Replacements in a minibinder against a Comamonadaceae DUF3135 domain-containing protein

Target sequence, possibly a single domain of the protein: MSAAQYRAERAQRLLEDPLLQEARQTVIQALQSEVLSLPLGERERREAAVAMLKGAEQFFRVFELVMDGYKLERAELTNAAQIQARHHAIEERMRNG

Starting minibinder, 87 residues: MRKLSKEEKSEVIDELIEFAEEIFGGDSEDFAGFSNEEKLEIFYFLYLLFKRLFRTNPGNPRLKRYLVKINAQIEHLERALEEAKRK

Computed backbone of the complex, before any changes:
């Protein structure tokens, strides 16, 4: 088992863990609620909450990069269309519920 | 119904901390391509995530230590970003 494959399997195991999923959902939902409920005069607080939500997106993109890293080492020659198709399929699934 | 034991939760948290230190550490190739602003945003979220885990699992000593490390990284990155703004 390569180091990249080991890291990918560990990242997937952690991402699927119910303890992490619960903490992730709780934190993200609290941040989203804060952004929506803060008064207009609390610009600095709202900007901080948005920055933390961006951080959440980047944190979990790193998990995805690690999980796909073994395949990406081989797939750097794969054209952008395959990545784009995956992105479109995900968007369609999210729209249909 | 079936809940993870205190020891099982602690093992998951330890593994998550090890993963985070490897990936978000100073010599991580996975993190090297991020700007200081992006790194700060990630560490802001890490702080909230691990603080939530600490509230529900306060007996894990590695959690307390890692929260201190996260906060130190935030302070470092905030100073670096302020210095870059000046000149």

The site was almost entirely helical. Target residues including Leu14, Leu19, Leu20, Val27, Phe59 and Phe63 formed a hydrophobic surface, accompanied by basic Arg7, Arg10 and Arg13 and by Asp17 in a loop. The binder met it with helix 1, helix 2 and the loop between them.

All structures and outcomes here were computed, and no affinity was measured. A script chose the replacements, applying each trial to the running best.

Trial 1. Phe19Gln replaced a helix 1 ring that lay against target Arg10, Ala11, Leu14 and Phe63. The variant's predicted affinity for the target decreased. Gln19 kept Arg10 and Leu14 and hydrogen-bonded to the Leu14 backbone, but lost Ala11 and Phe63. The new bond probably could not repay the lost hydrophobic coverage. The starting design remained the running best.

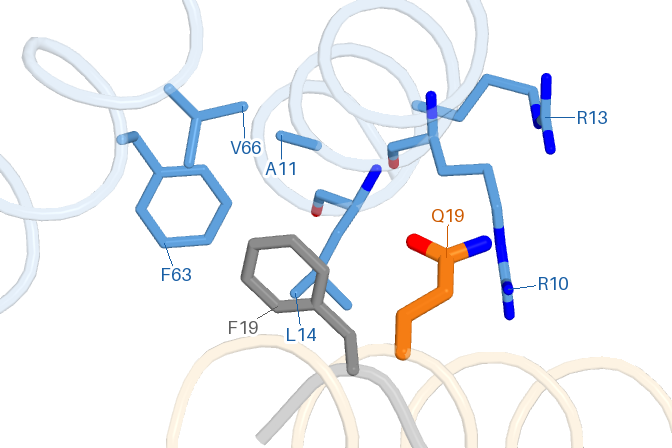
Phe19Gln near target Arg10, Ala11, Leu14 and Phe63, with the old side chain gray, the new one orange and target residues blue. Each close-up shows one of several predicted models, with close polar atoms joined by dashes; some don't hold up in repeat predictions, and the text doesn't count them.

Trial 2. Leu46Pro changed a helix 2 residue that touched target Phe59. The prediction flagged a possible affinity loss, and the replacement was dropped. Pro46 still reached Phe59, but the pose shifted and binder Phe34 left target Gln58 and Val62. Proline lacks the amide hydrogen used in helical hydrogen bonding and may have distorted this part of the helix.

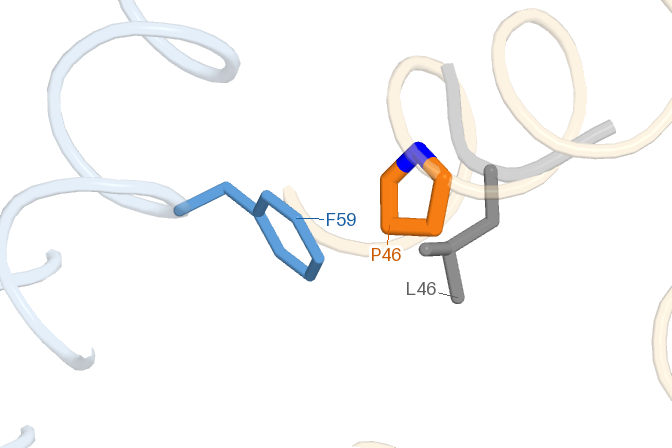
Leu46Pro beside target Phe59, with the old binder superimposed on the new pose.

Trial 3. Thr56Ile altered a helix 2 position with no persistent target contact. With it in place, the binder was predicted to outperform the running best. Ile56 settled against target Leu19, while binder Leu53 moved from that residue to target Leu20. Exchanging a hydroxyl for a larger nonpolar group likely extended the hydrophobic interface. Thr56Ile was carried forward.

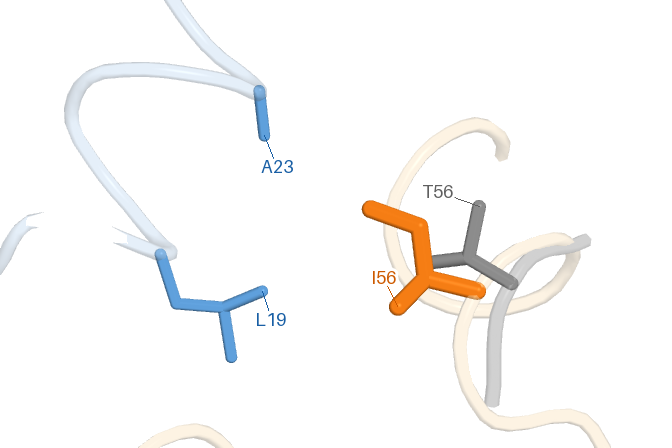
Thr56Ile near target Leu19 and Ala23, with the old binder superimposed on the new pose.

Trial 4. Glu15Lys reversed the charge of a helix 1 residue that formed a salt bridge with target Arg13 and touched Arg10 and Leu14. The variant's computed affinity decreased sharply, and Glu15 stayed. Lys15 only grazed Leu14. The likely cost was twofold, since the salt bridge vanished and a positive charge arrived near the target's arginines.

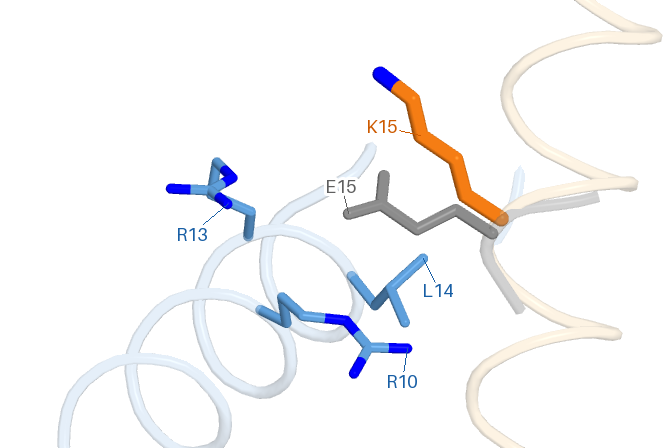
Glu15Lys with target Arg10, Arg13 and Leu14.

Trial 5. Ile56Arg exchanged the isoleucine resting on target Leu19 for a long, charged side chain. The model flagged a possible affinity loss. Arg56 made a salt bridge with target Glu22 but gave up Leu19, suggesting that nonpolar packing was worth more here than an ion pair competing with water. Ile56 was retained.

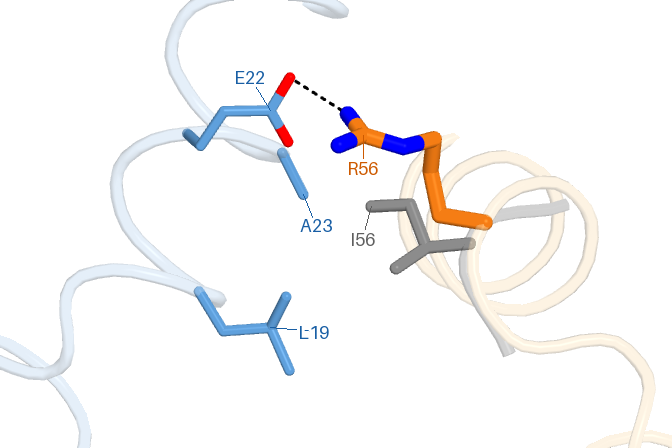
Ile56Arg with target Leu19, Glu22 and Ala23.

Trial 6. Leu4Tyr changed a residue in the binder's N-terminal loop that had no consistent partner on the target. The resulting binder outperformed the running best in the prediction. Tyr4 hydrogen-bonded to target Asp17 and leaned on Leu19, and binder Asp30 and Phe45 picked up target Val66 and Ile28, respectively. Tyrosine's reach apparently let it serve a polar and a nonpolar neighbor at once. Leu4Tyr joined Thr56Ile in the running best.

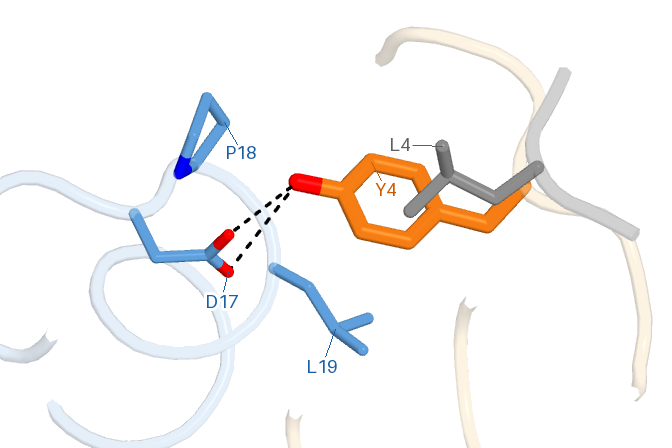
Leu4Tyr with target Asp17, Pro18 and Leu19.

Trial 7. Val12Asp placed an acid in helix 1, where valine had touched target Asp17 and Leu20. The variant's predicted affinity fell steeply, and it was discarded. Asp12 lost that packing and sat close to the equally negative Asp17, which also lost its hydrogen bond to binder Tyr4. Charge repulsion probably compounded the loss of hydrophobic contact.

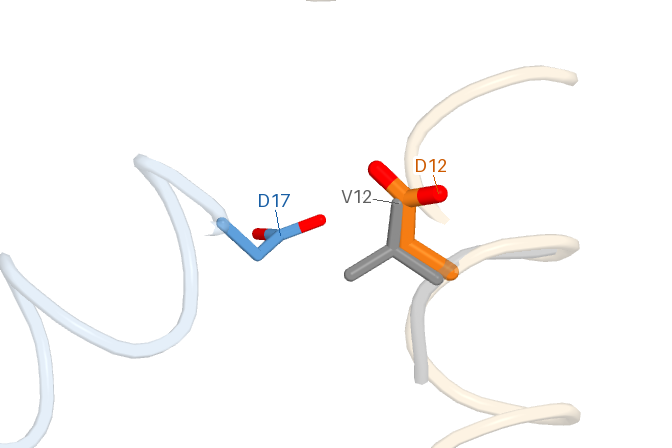
Val12Asp beside target Asp17, with the old binder superimposed on the new pose.

Trial 8. Leu16Gln put a polar amide at a helix 1 position that contacted target Leu14 and Leu20. It was flagged as a possible no-op for predicted affinity. Gln16 held Leu20 but released Leu14. An uncharged side chain of similar size may have preserved enough of the fit. The running best kept Leu16.

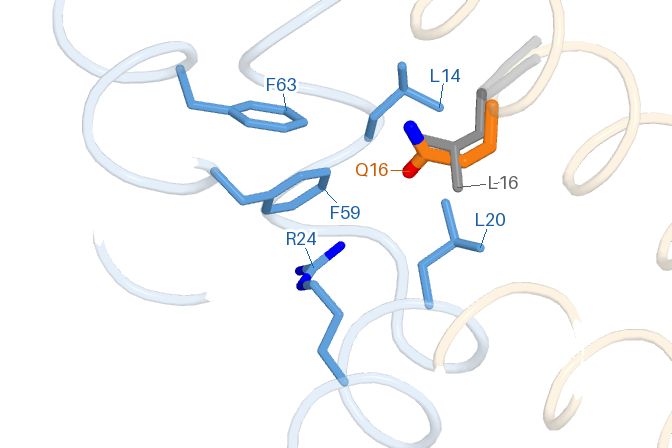
Leu16Gln among target Leu14, Leu20, Phe59 and Phe63.

Trial 9. Met1Asp replaced the binder's first residue, which only brushed target Glu22. With it in place, the modelled binder matched the running best. Asp1 found no lasting contact, consistent with a chain end that contributed little to the interface. The replacement was not kept.

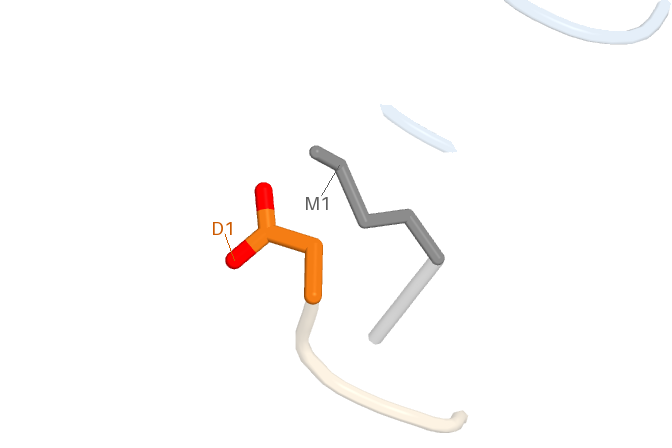
Met1Asp, with no target residue near enough to be drawn.

Trial 10. Tyr4Phe removed the hydroxyl from the binder residue that bonded to target Asp17 and touched Leu19. The variant's computed affinity decreased. Phe4 lay against target Pro18 and Leu19 but made no hydrogen bond. Because the ring remained, the comparison pointed to the hydroxyl as an important part of tyrosine's contribution. Tyr4 stayed.

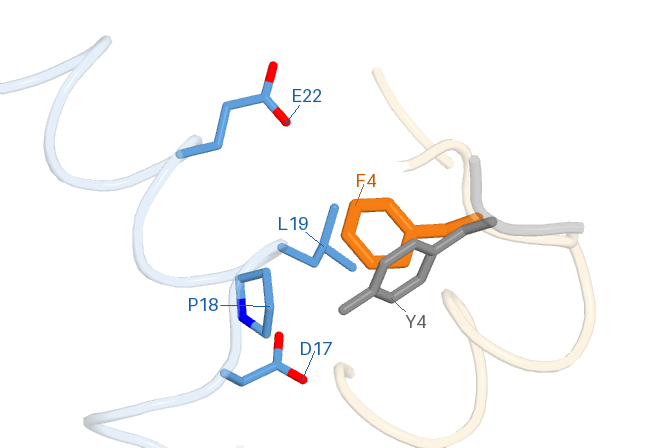
Tyr4Phe with target Asp17, Pro18 and Leu19.

Trial 11. Phe45Tyr added a hydroxyl to a helix 2 ring nestled among target Val27, Ile28, Gly55, Ala56 and Phe59. The prediction flagged little or no change in affinity. Tyr45 kept all these neighbors, so the shared ring seemed to do the work, with the hydroxyl merely accommodated. Phe45 was retained.

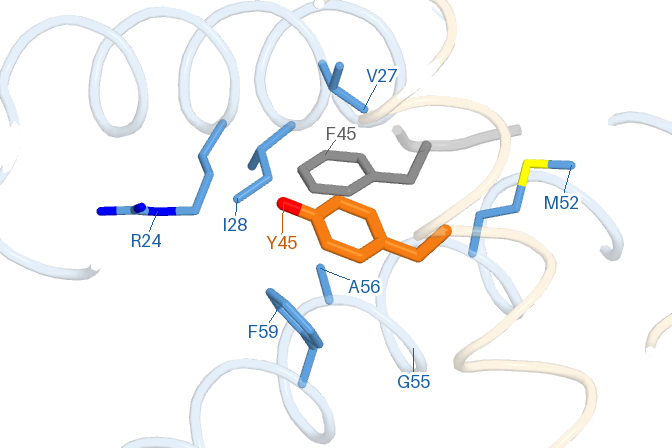
Phe45Tyr among target Val27, Ile28, Gly55, Ala56 and Phe59.

Trial 12. Arg52Gln removed the charge from a helix 2 residue lying along target Ala23, Thr26 and Val27. This binder was predicted to match the running best and was not adopted. Gln52 touched the same residues, suggesting that the side chain's aliphatic stem mattered more than its charged tip.

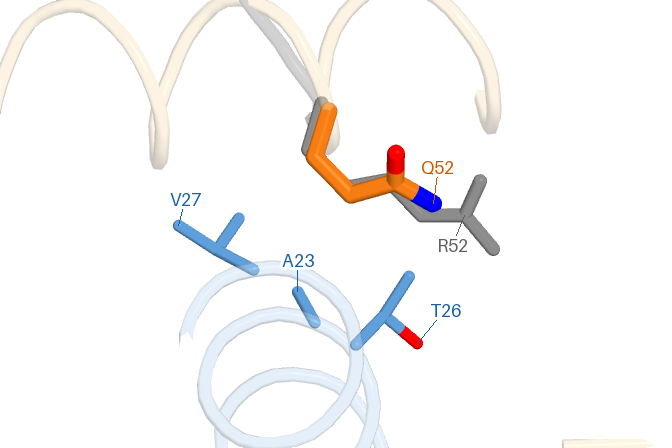
Arg52Gln with target Ala23, Thr26 and Val27.

Trial 13. Leu16Lys introduced a positive charge where the binder's leucine met target Leu14 and Leu20. The variant's predicted affinity decreased greatly, and Leu16 stayed. Lys16 contacted target Leu14 and Asp17 but left Leu20, and binder Val12 lost both Asp17 and Leu20. Since glutamine had been tolerated, the likely problem was a charge within the hydrophobic patch, together with disturbed packing nearby.

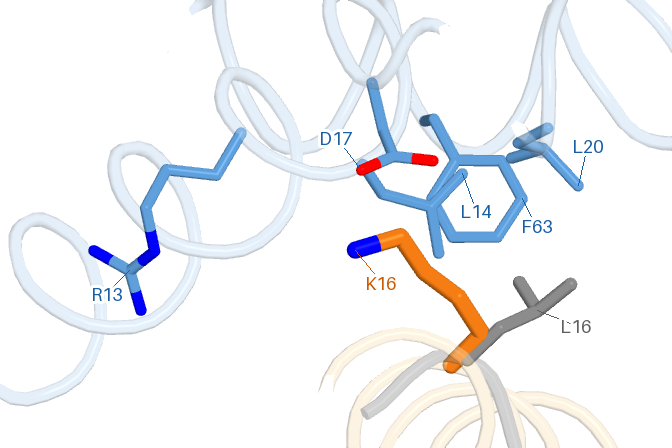
Leu16Lys with target Leu14, Asp17 and Leu20.

Trial 14. Glu22Tyr replaced a helix 1 acid that formed salt bridges with target Arg7 and Arg10. It was flagged as a possible no-op for computed affinity. Tyr22 rested against Arg7 without either bridge, while binder Ile42 and Phe45 gained target Phe59 and Phe60, respectively. The added packing may have compensated, or the bridges may have been worth little. The binder kept Glu22.

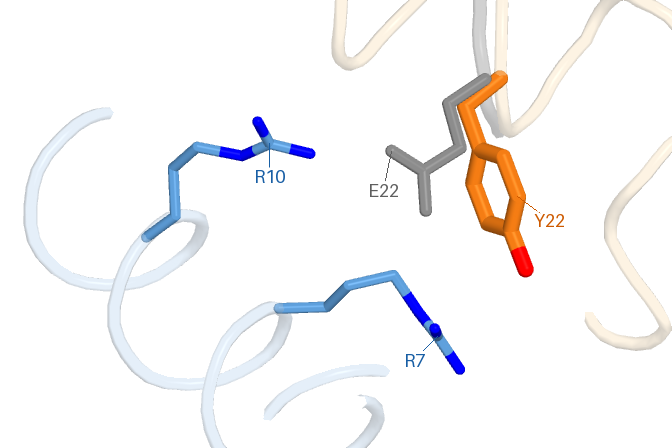
Glu22Tyr with target Arg7 and Arg10.

Trial 15. Phe19Ile/Glu22Trp changed both the helix 1 ring on target Arg10, Ala11, Leu14 and Phe63 and the acid paired with target Arg7 and Arg10. With both in place, the modelled binder underperformed the running best by a wide margin, and neither was kept. Ile19 lost Ala11, and Trp22 traded the salt bridges for packing against target Arg7 and Val66. The results of trials 1 and 14 made removal of Phe19 a plausible cause, but neither replacement was tested alone, and the bulky tryptophan could also have contributed.

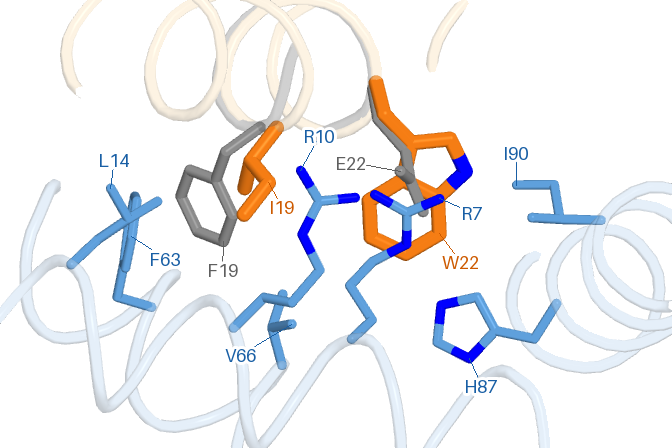
Phe19Ile/Glu22Trp near target Arg7, Arg10, Leu14, Phe63 and Val66, with the old binder superimposed on the new pose.

Trial 16. Val12Glu substituted a longer acid for the binder valine touching target Asp17 and Leu20. The variant's predicted affinity decreased, and Val12 stayed. Like aspartate, Glu12 lost the packing and brought negative charge close to Asp17. The penalty was smaller, perhaps because glutamate was more flexible and the hydrogen bond from binder Tyr4 survived.

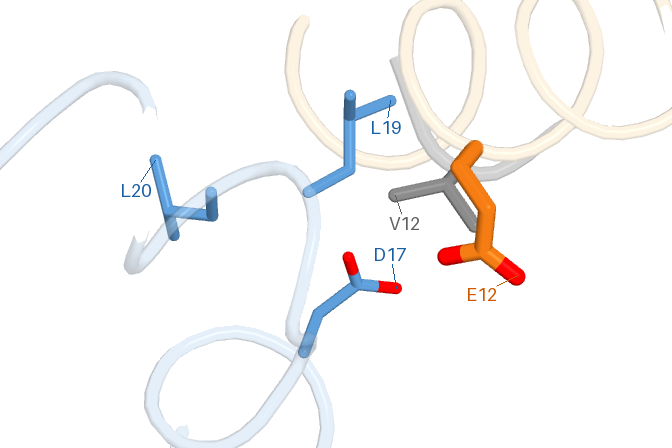
Val12Glu with target Asp17, Leu19 and Leu20.

Trial 17. Glu41Leu put a nonpolar side chain at a helix 2 position that touched target Lys54. The model flagged affinity as essentially unchanged. Leu41 contacted target Ala51 instead, and binder Glu15 and Glu18 gained salt bridges to target Arg10. One modest contact apparently stood in for another, and the extra bridges brought no evident benefit. Glu41 was retained.

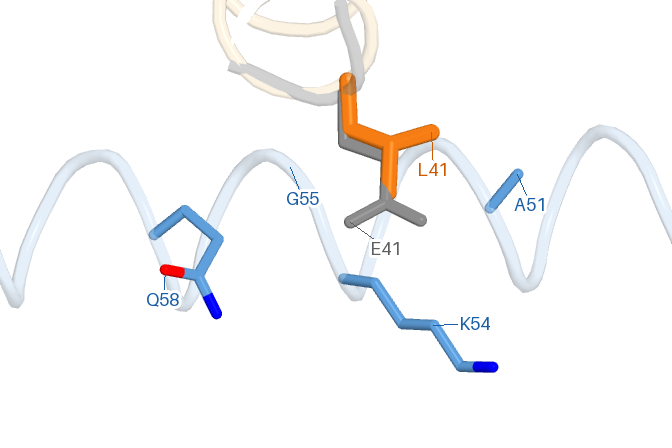
Glu41Leu with target Ala51, Lys54, Gly55 and Gln58.

Trial 18. Leu46Ile moved the branch point of the binder side chain resting on target Phe59. The binder matched the running best in the prediction, and Leu46 stayed. Ile46 kept the Phe59 contact. This supported the inference that proline's cost here had come from the backbone more than from losing leucine's exact shape.

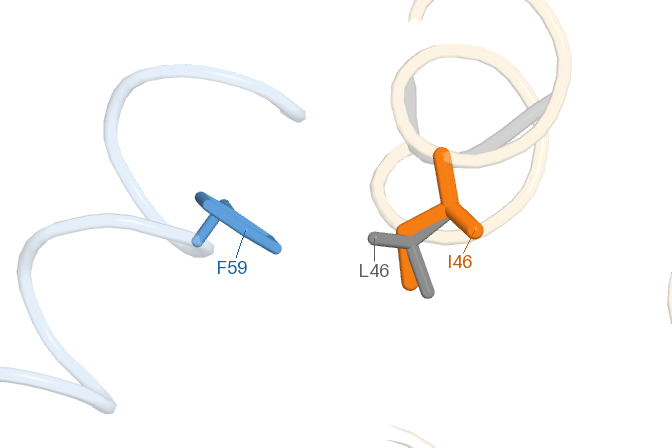
Leu46Ile beside target Phe59.

Trial 19. Met1Ser/Leu48Pro changed the binder's first residue, in marginal contact with target Glu22, and a helix 2 leucine on target Val27, Leu31 and Met52. The variant's predicted affinity increased, and both replacements were carried forward. Ser1 had no stable contact, and Pro48 kept Val27 and Met52 but lost Leu31. Elsewhere in the binder, Tyr4 added a hydrogen bond to the backbone of target Leu19, Glu38 formed a salt bridge with target Arg61, and Tyr44 reached target Ala51. Contacts at the replaced positions did not explain the gain. A subtle adjustment of helix 2 was possible, but neither replacement could be credited alone.

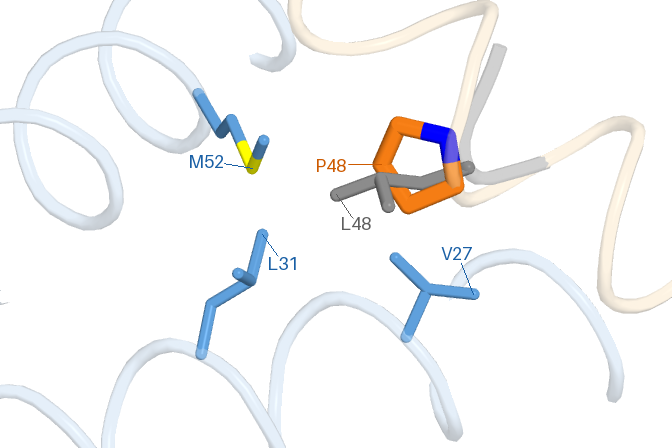
Leu48Pro with target Val27, Leu31 and Met52.

The overall best design carried Met1Ser/Leu4Tyr/Leu48Pro/Thr56Ile. It was predicted to be far better than the start, and its interface was modelled with confidence.

Final sequence: SRKYSKEEKSEVIDELIEFAEEIFGGDSEDFAGFSNEEKLEIFYFLYPLFKRLFRINPGNPRLKRYLVKINAQIEHLERALEEAKRK

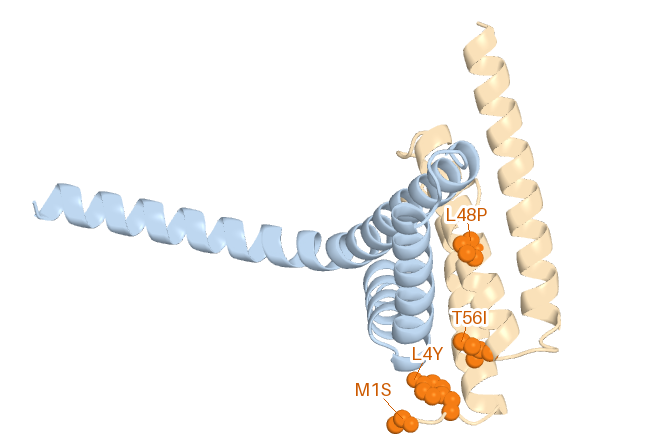
The whole final complex, with the target pale blue, the binder pale orange and side chains that differ from the start as orange spheres.

Taken together, the predictions favored a hydrophobic binder face supported by well-placed polar groups. On helix 1, that meant valine at 12 and an uncharged residue at 16 against target Leu20, phenylalanine at 19 over target Ala11, Leu14 and Phe63, and glutamate at 15 opposite target Arg13. On helix 2, either phenylalanine or tyrosine at 45 and either leucine or isoleucine at 46 served against target Phe59. Around target Leu19, the predictions preferred isoleucine at binder position 56 and tyrosine at 4, whose hydroxyl reached target Asp17. Binder positions 1, 22, 41 and 52 tolerated the single replacements tried.

The predictions disfavored acids at binder position 12, lysine at 15 or 16, arginine at 56, and removal of the ring at 19 or the hydroxyl at 4. Proline depended on its location: it was unfavorable at 46, yet present at 48, together with Ser1, in the design the predictions favored most.